# Designing a helical minibinder for a Lachnospiraceae Hpt domain

The surface this binder covered was a mostly helical face of an Hpt domain-containing protein from Lachnospiraceae. It had a patch of phenylalanine, leucine and valine side chains, bordered by arginines, a lysine, aspartates and an asparagine. The 65-residue minibinder lay across it with two helices and the loop between them.

Target sequence: MTLQELYEKLGGNYEGILERFGKEERIQRFVLLFLKDDSYDLFLGEFEKQNISEAFRAIHTLKGVCMNLGFEALFAPVNEITEALRREDLQKGEEWKESLVSEYKRHIELIRKYERECHGC

Starting binder: QKTLEEQFEELQDKAWELLEEFKKRKKKNGLSDDDEEVSAFFSAFFRLMIALLEIIEALRKARKQ

Predicted starting complex, target first:
Amino acid sequence: MTLQELYEKLGGNYEGILERFGKEERIQRFVLLFLKDDSYDLFLGEFEKQNISEAFRAIHTLKGVCMNLGFEALFAPVNEITEALRREDLQKGEEWKESLVSEYKRHIELIRKYERECHGC
Amino acid sequence: QKTLEEQFEELQDKAWELLEEFKKRKKKNGLSDDDEEVSAFFSAFFRLMIALLEIIEALRKARKQ
Repeated sequence: MTLQELYEKLGGNYEGILERFGKEERIQRFVLLFLKDDSYDLFLGEFEKQNISEAFRAIHTLKGVCMNLGFEALFAPVNEITEALRREDLQKGEEWKESLVSEYKRHIELIRKYERECHGC
Repeated sequence: QKTLEEQFEELQDKAWELLEEFKKRKKKNGLSDDDEEVSAFFSAFFRLMIALLEIIEALRKARKQ
């Protein structure tokens, strides 16, 4: 699987990210390093504890990551939860939680598949 | 003479080299990615690289204005 094919499967903006990064190798490094990011796990943990301030910081970080990597499909539920928690609206955040979990799992599974098939990774 | 943008791009490239060196040392020492210090390093390094990317983007935007 190529990096472009990965982005197509993710529903991401490959052309925009390639223009921004200038080199496909740089995109690849950031995408693989995303597997090590802890903002998603931190969000889930703090959100389940109803720690709004800490959950907001975590999801806001994940939002920035999605924007920088062009993960548009994951950005959608991440952004909705960010705005819900900005208003301290836990009910609205809960409504988007399953969409976030589904998209994040899908992204991780596809990126791990890409990593297994990638030479020199 | 190198622009400031080019200097930060070189810093970014150097940071990627240091990440590869860290991975080699991790493997040599038998550490897993789940080790607390290793996990903290990767998390911090990822945030560093995102910050560098944003700095480079800001410099590109300023140059075009």

Nothing here was measured: the structures were predicted, and every binding outcome was inferred from them. Each variant was built on the best design so far, the baseline, and compared with it. Swaps were always in the binder, and a variant's swaps were kept only when it became the new baseline.

## The helices over the target's Phe30 and Leu33

The first variant changed isoleucine 50 to tryptophan in helix 2, where the isoleucine had rested against the target's Phe30 and Asn68. It ranked worse than the starting design. The prediction could not place this binder reliably, so there were no new contacts to interpret. An indole ring may simply have been too large for the space between those residues.

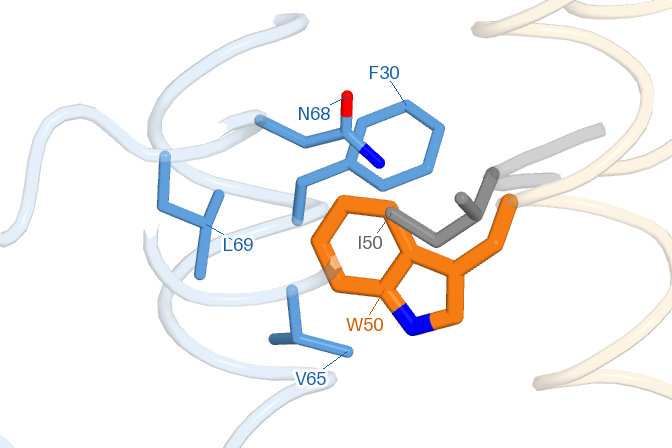
Isoleucine 50 to tryptophan near Phe30, Val65, Asn68 and Leu69, with the old side chain in gray, the new one in orange and target residues in blue. Only one of the repeated predictions is pictured each time, with dashes for its possible hydrogen bonds; the discussion ignores those that don't recur across predictions.

In helix 1, the swap of glutamine 12 to methionine replaced a residue that only grazed the target's Arg26 and Phe30. Predicted affinity rose, and this became the baseline. Met12 packed against both residues, and the binder's Glu9 gained a salt bridge to Arg26. Methionine's flexible, nonpolar chain probably suited the phenyl ring and the arginine's hydrocarbon stem better than an amide had.

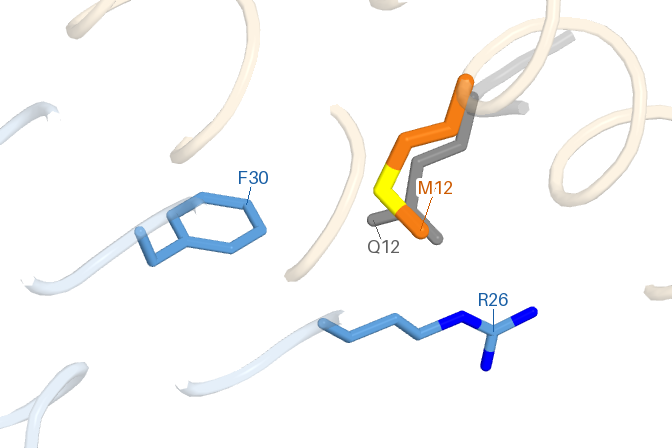
Glutamine 12 to methionine, beside the target's Arg26 and Phe30.

Next came phenylalanine 45 to isoleucine, removing a helix 2 ring that lay on the target's Leu33. The variant ranked far worse, and its placement on the target was uncertain. Isoleucine is shorter and branches at the beta carbon, next to the backbone, so it may have failed to reach Leu33 or to support the binder's own packing.

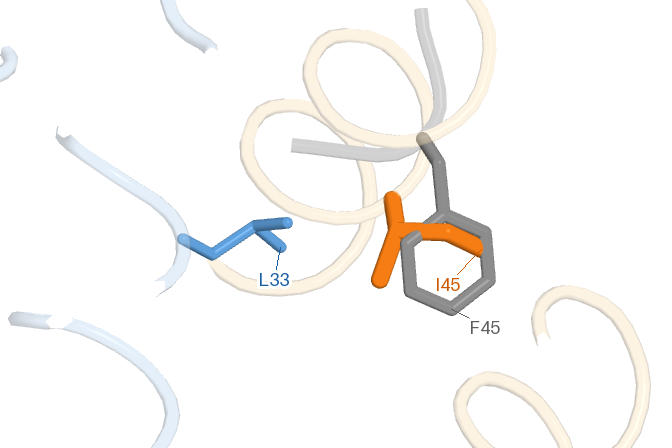
Phenylalanine 45 to isoleucine, overlaid on the baseline's pose next to the target's Leu33.

Changing tryptophan 16 to serine replaced a helix 1 residue that spanned the target's Arg29, Phe30 and Leu33. Predicted affinity fell sharply. Ser16 made no consistent contact with the target. Elsewhere, the binder's Glu5 paired with Arg26 and its Phe8 packed there, while Glu9 sat near the like-charged target Glu25. The new contacts apparently could not make up for the indole's broad nonpolar surface.

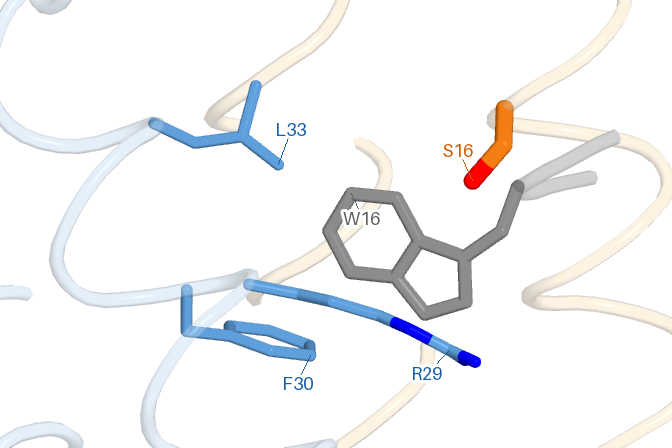
Tryptophan 16 to serine, facing the target's Arg29, Phe30 and Leu33.

Back on helix 2, the swap was phenylalanine 46 to isoleucine. The ring had reached the target's Leu33, Phe34, Asp37 and Val65. This variant ranked worse. Ile46 held on to Leu33 alone, suggesting that it was too short to fill the site. The binder's Ser39 gained a hydrogen bond to Asp38 and Ile50 picked up Val65, but Arg47 lost its salt bridge to Asp38 and Glu54 stopped packing on Asn68.

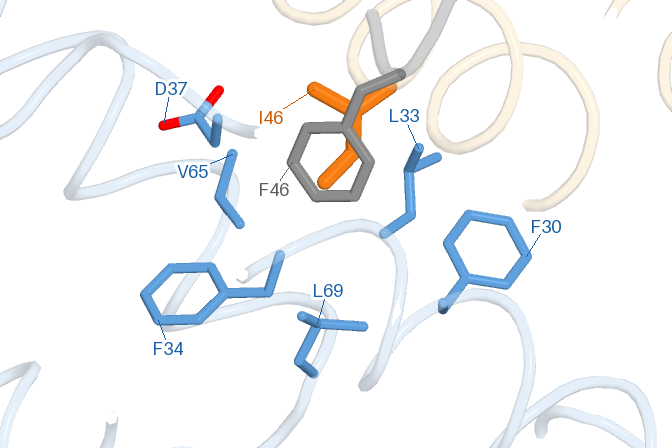
Phenylalanine 46 to isoleucine, among the target's Phe30, Leu33, Phe34, Asp37, Val65 and Leu69.

Another variant took tryptophan 16 to glutamate, again replacing the ring over Arg29, Phe30 and Leu33. Predicted affinity fell, though less than with serine. Glu16 packed on Arg29 and formed a salt bridge with it, but left Phe30 and Leu33. The binder's Glu9 also paired with the target's Lys23, and Phe46 touched Leu69. Charge pairing may have softened the loss, yet both results pointed to a need for nonpolar coverage here.

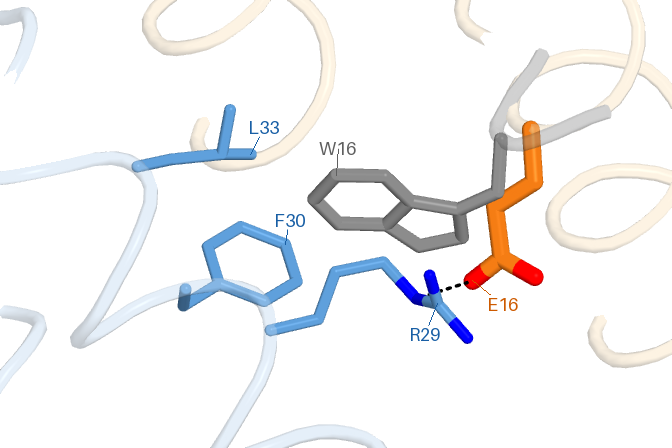
Tryptophan 16 to glutamate, with the target's Arg29, Phe30 and Leu33.

Two swaps then came together: phenylalanine 46 to leucine and leucine 53 to arginine. Phe46 had contacted the target's Leu33, Phe34, Asp37 and Val65, and Leu53 had leaned on Phe21. The pair ranked worse than the baseline. Leu46 traded Phe34 for Phe30, while Arg53 kept Phe21 but put a positive charge near the target's Arg26. The binder also gained packing from Phe42 to Leu33 and from Ile50 to Val65, plus a hydrogen bond from Ser43 to the Asp38 backbone. Either the lost ring or charge repulsion could have been responsible, and this variant could not separate them.

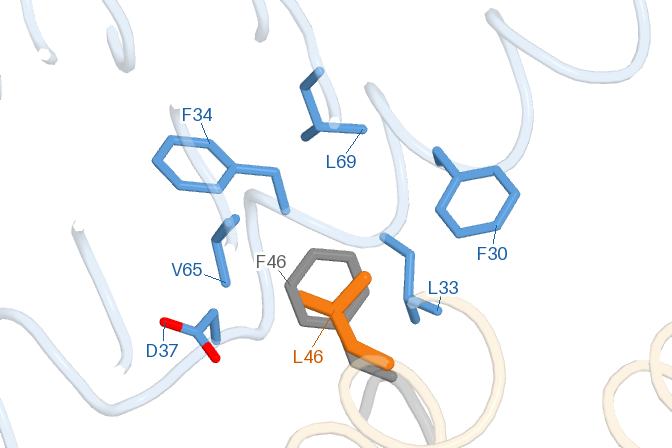
Phenylalanine 46 to leucine, surrounded by the target's Phe30, Leu33, Phe34, Asp37, Val65 and Leu69.

## The polar edge from Lys36 to Ser39

In the binder's loop, aspartate 33 to leucine replaced the salt bridge partner of the target's Lys36. The result ranked far worse, with no dependable bound arrangement. Leucine cannot pair with lysine's charge, and the aspartate may also have helped shape the loop, although neither explanation could be confirmed.

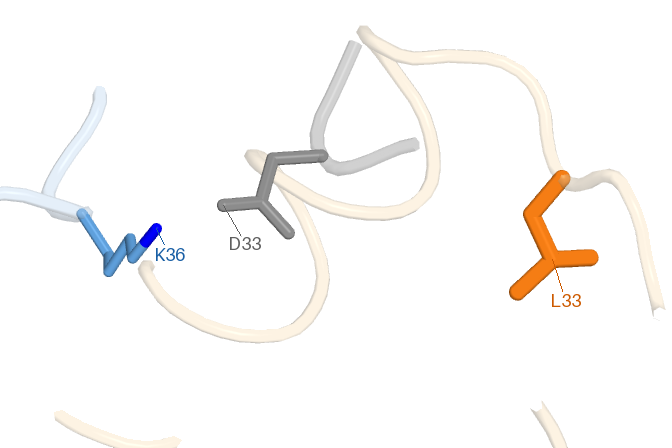
Aspartate 33 to leucine, superimposed on the baseline's pose near the target's Lys36.

Arginine 47 to tyrosine altered a residue that formed salt bridges with the target's Asp37 and Asp38 and packed on Thr61. The ranking was essentially unchanged, so arginine stayed. Tyr47 kept Thr61 and made hydrogen bonds to both aspartates and to the backbone of the target's Asp38 and Ser39. Those bonds seemed to compensate for the missing charge.

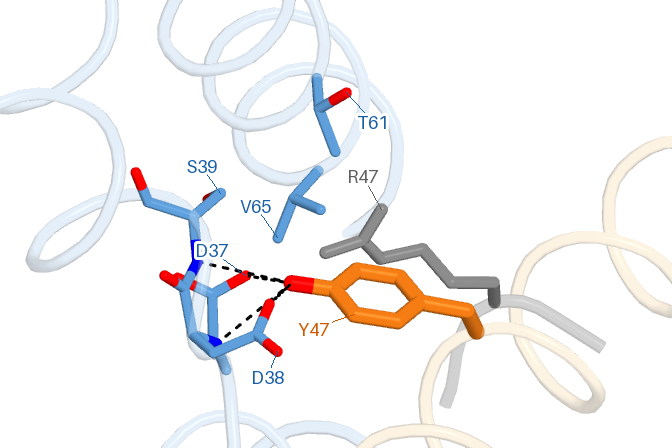
Arginine 47 to tyrosine, near the target's Asp37, Asp38, Ser39, Thr61 and Val65.

## Helix 2 along Phe30 and Asn68

The swap of methionine 49 to glutamate involved a side chain lying against the target's Phe30. Predicted affinity went down. Glu49 still packed on that ring, so the likely cost was placing a carboxylate in nonpolar surroundings, where it would give up water without gaining a charged partner.

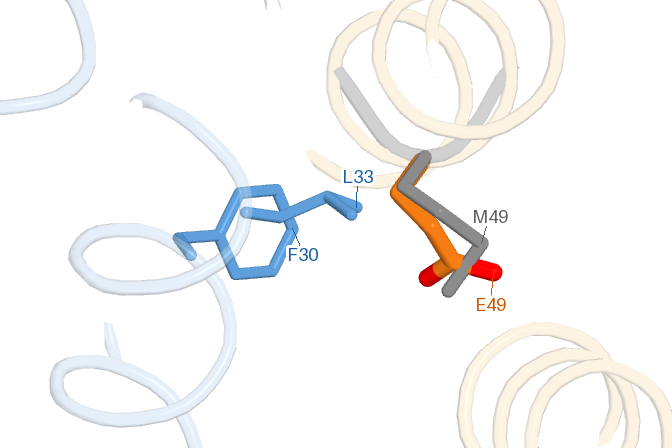
Methionine 49 to glutamate, by the target's Phe30 and Leu33.

Methionine 49 to isoleucine put a different residue at the same Phe30 contact. This one ranked far worse, a larger drop than with glutamate. Ile49 still touched Phe30, and the binder's Phe46 gained Leu69, so the contacts did not explain the loss. Being nonpolar was evidently not enough. Shape may have counted for more, since methionine and glutamate both lack isoleucine's branch near the backbone.

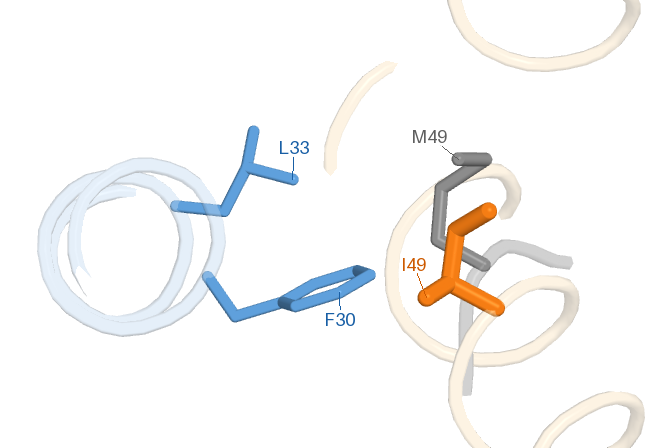
Methionine 49 to isoleucine, by the target's Phe30 and Leu33.

Farther along the helix, glutamate 54 to tryptophan replaced a residue that both packed on and hydrogen bonded to the target's Asn68. Predicted affinity fell a long way. Trp54 only brushed Arg20 and Asn68, and the binder's Met12 lost Phe30, although Ser43 gained packing on Asp38. The ring probably gave up a well-placed polar interaction without finding a pocket in return.

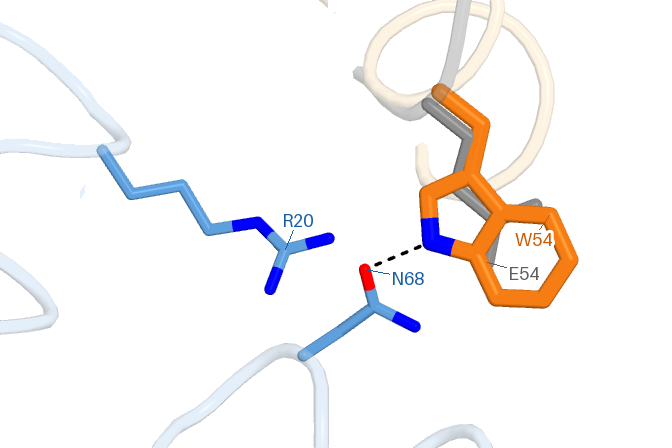
Glutamate 54 to tryptophan, near the target's Arg20 and Asn68.

## The rim and the outward-facing positions

At the early end of helix 2, phenylalanine 42 to methionine changed a residue packed against the target's Lys36. The variant ranked better and took over as the baseline. Met42 packed on the same lysine, so the contacts offered no clear reason. A flexible chain may have settled along the lysine's stem more comfortably than a rigid ring.

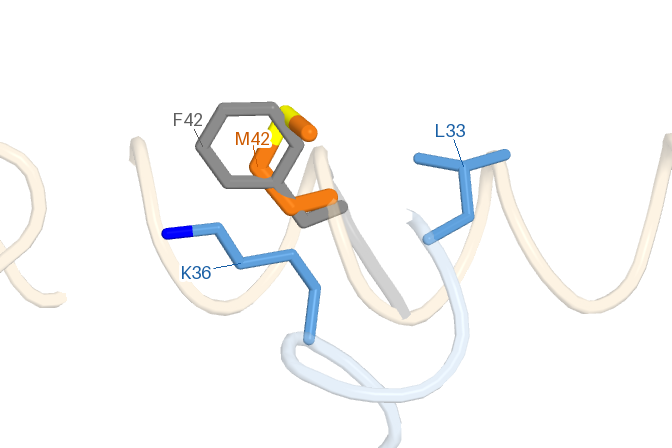
Phenylalanine 42 to methionine, alongside the target's Leu33 and Lys36.

One variant combined glutamine 7 to lysine with serine 39 to arginine, at binder positions that had no persistent target contact. Predicted affinity rose, and both swaps were carried forward. Neither new residue engaged the target consistently, though the binder's Glu57 gained packing on Arg20. An indirect effect on charge balance or helix stability was possible, and neither swap could be credited alone.

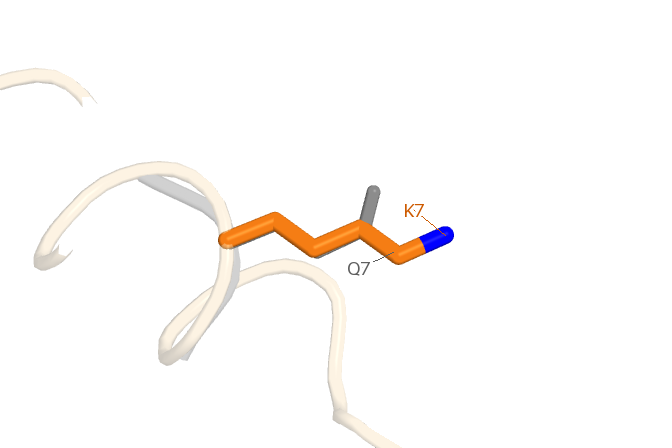
Glutamine 7 to lysine, with no target residue close enough to be drawn.

With arginine 47 to lysine, the residue replaced was making a salt bridge to the target's Asp38 in this baseline. The two designs ranked about level, and arginine was retained. Lys47 made the same salt bridge. Together with the tyrosine result, this suggested that several long hydrogen bond donors could serve here.

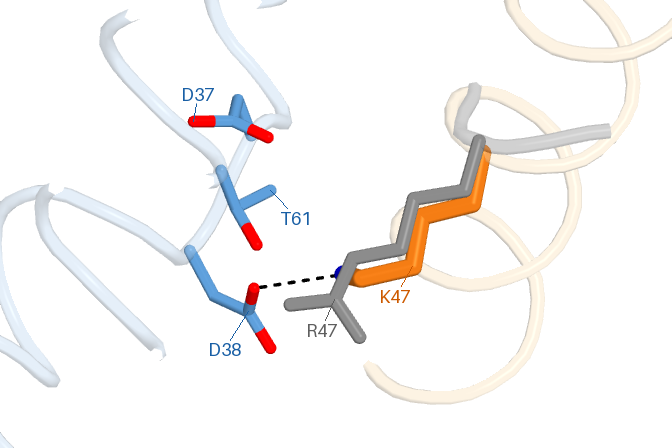
Arginine 47 to lysine, near the target's Asp37, Asp38 and Thr61.

Glutamate 57 to valine came at a position that packed on the target's Arg20 and formed a salt bridge with it. Up went the predicted affinity, making this the new baseline. Val57 kept the packing without the charge pair. An exposed salt bridge often contributes little because water competes for both partners, so nonpolar contact with the arginine's stem may have been worth more.

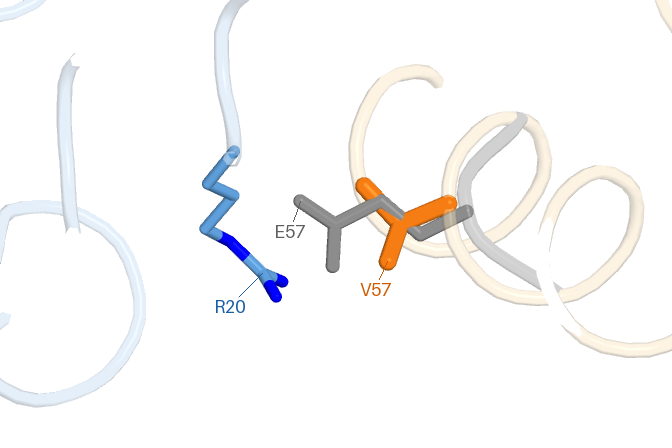
Glutamate 57 to valine, against the target's Arg20.

In the loop, aspartate 34 to glutamate lengthened a side chain with no regular target contact. Predicted affinity held about steady, and the swap was not kept. Glu34 also stayed clear of the target, as might be expected for a conservative change away from the interface.

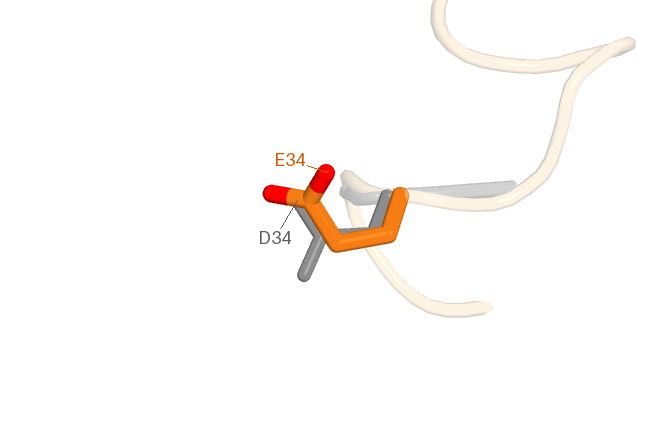
Aspartate 34 to glutamate, with no target residue near enough to show.

## The resulting complex

The best design overall carried Lys7, Met12, Arg39, Met42 and Val57. It ranked far better than the start, and its interface was predicted with confidence.

Final binder: QKTLEEKFEELMDKAWELLEEFKKRKKKNGLSDDDEEVRAFMSAFFRLMIALLEIIVALRKARKQ

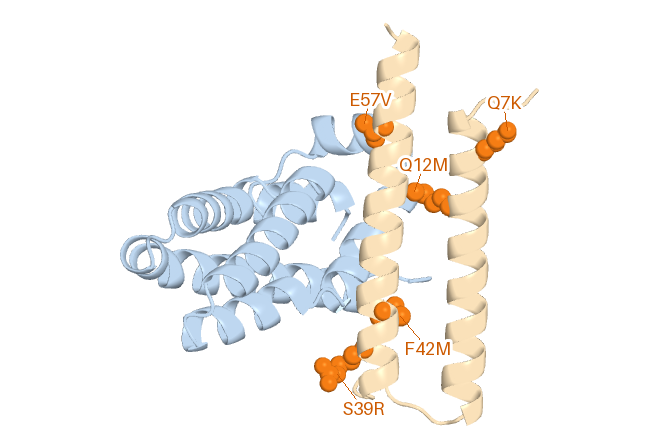
The whole final complex, with the target in pale blue, the binder in pale orange and side chains that differ from the start as orange spheres.

## What this target wants from a binder

The predictions favored close nonpolar coverage of the target's Phe30 and Leu33. On the binder, that meant large aromatics at Trp16, Phe45 and Phe46, unbranched methionines at positions 12 and 49, and the moderate bulk of Ile50. Leu53 extended the patch to the target's Phe21, though it was never varied alone.

At the rim, the preferred designs laid nonpolar side chains against basic target residues: Met12 on Arg26, Met42 on Lys36 and Val57 on Arg20. The polar contacts that appeared most worth keeping were the binder's Asp33 with Lys36 and Glu54 with Asn68. Position 47, facing the target's Asp37 and Asp38, accepted arginine, lysine or tyrosine about equally.

The models argued against small or charged replacements for Trp16, isoleucine at 45, 46 or 49, glutamate at 49, leucine at 33 and tryptophan at 50 or 54. Salt bridges needed judging individually, since adding one at position 16 did not rescue predicted affinity, while the swap that removed one at 57 raised it.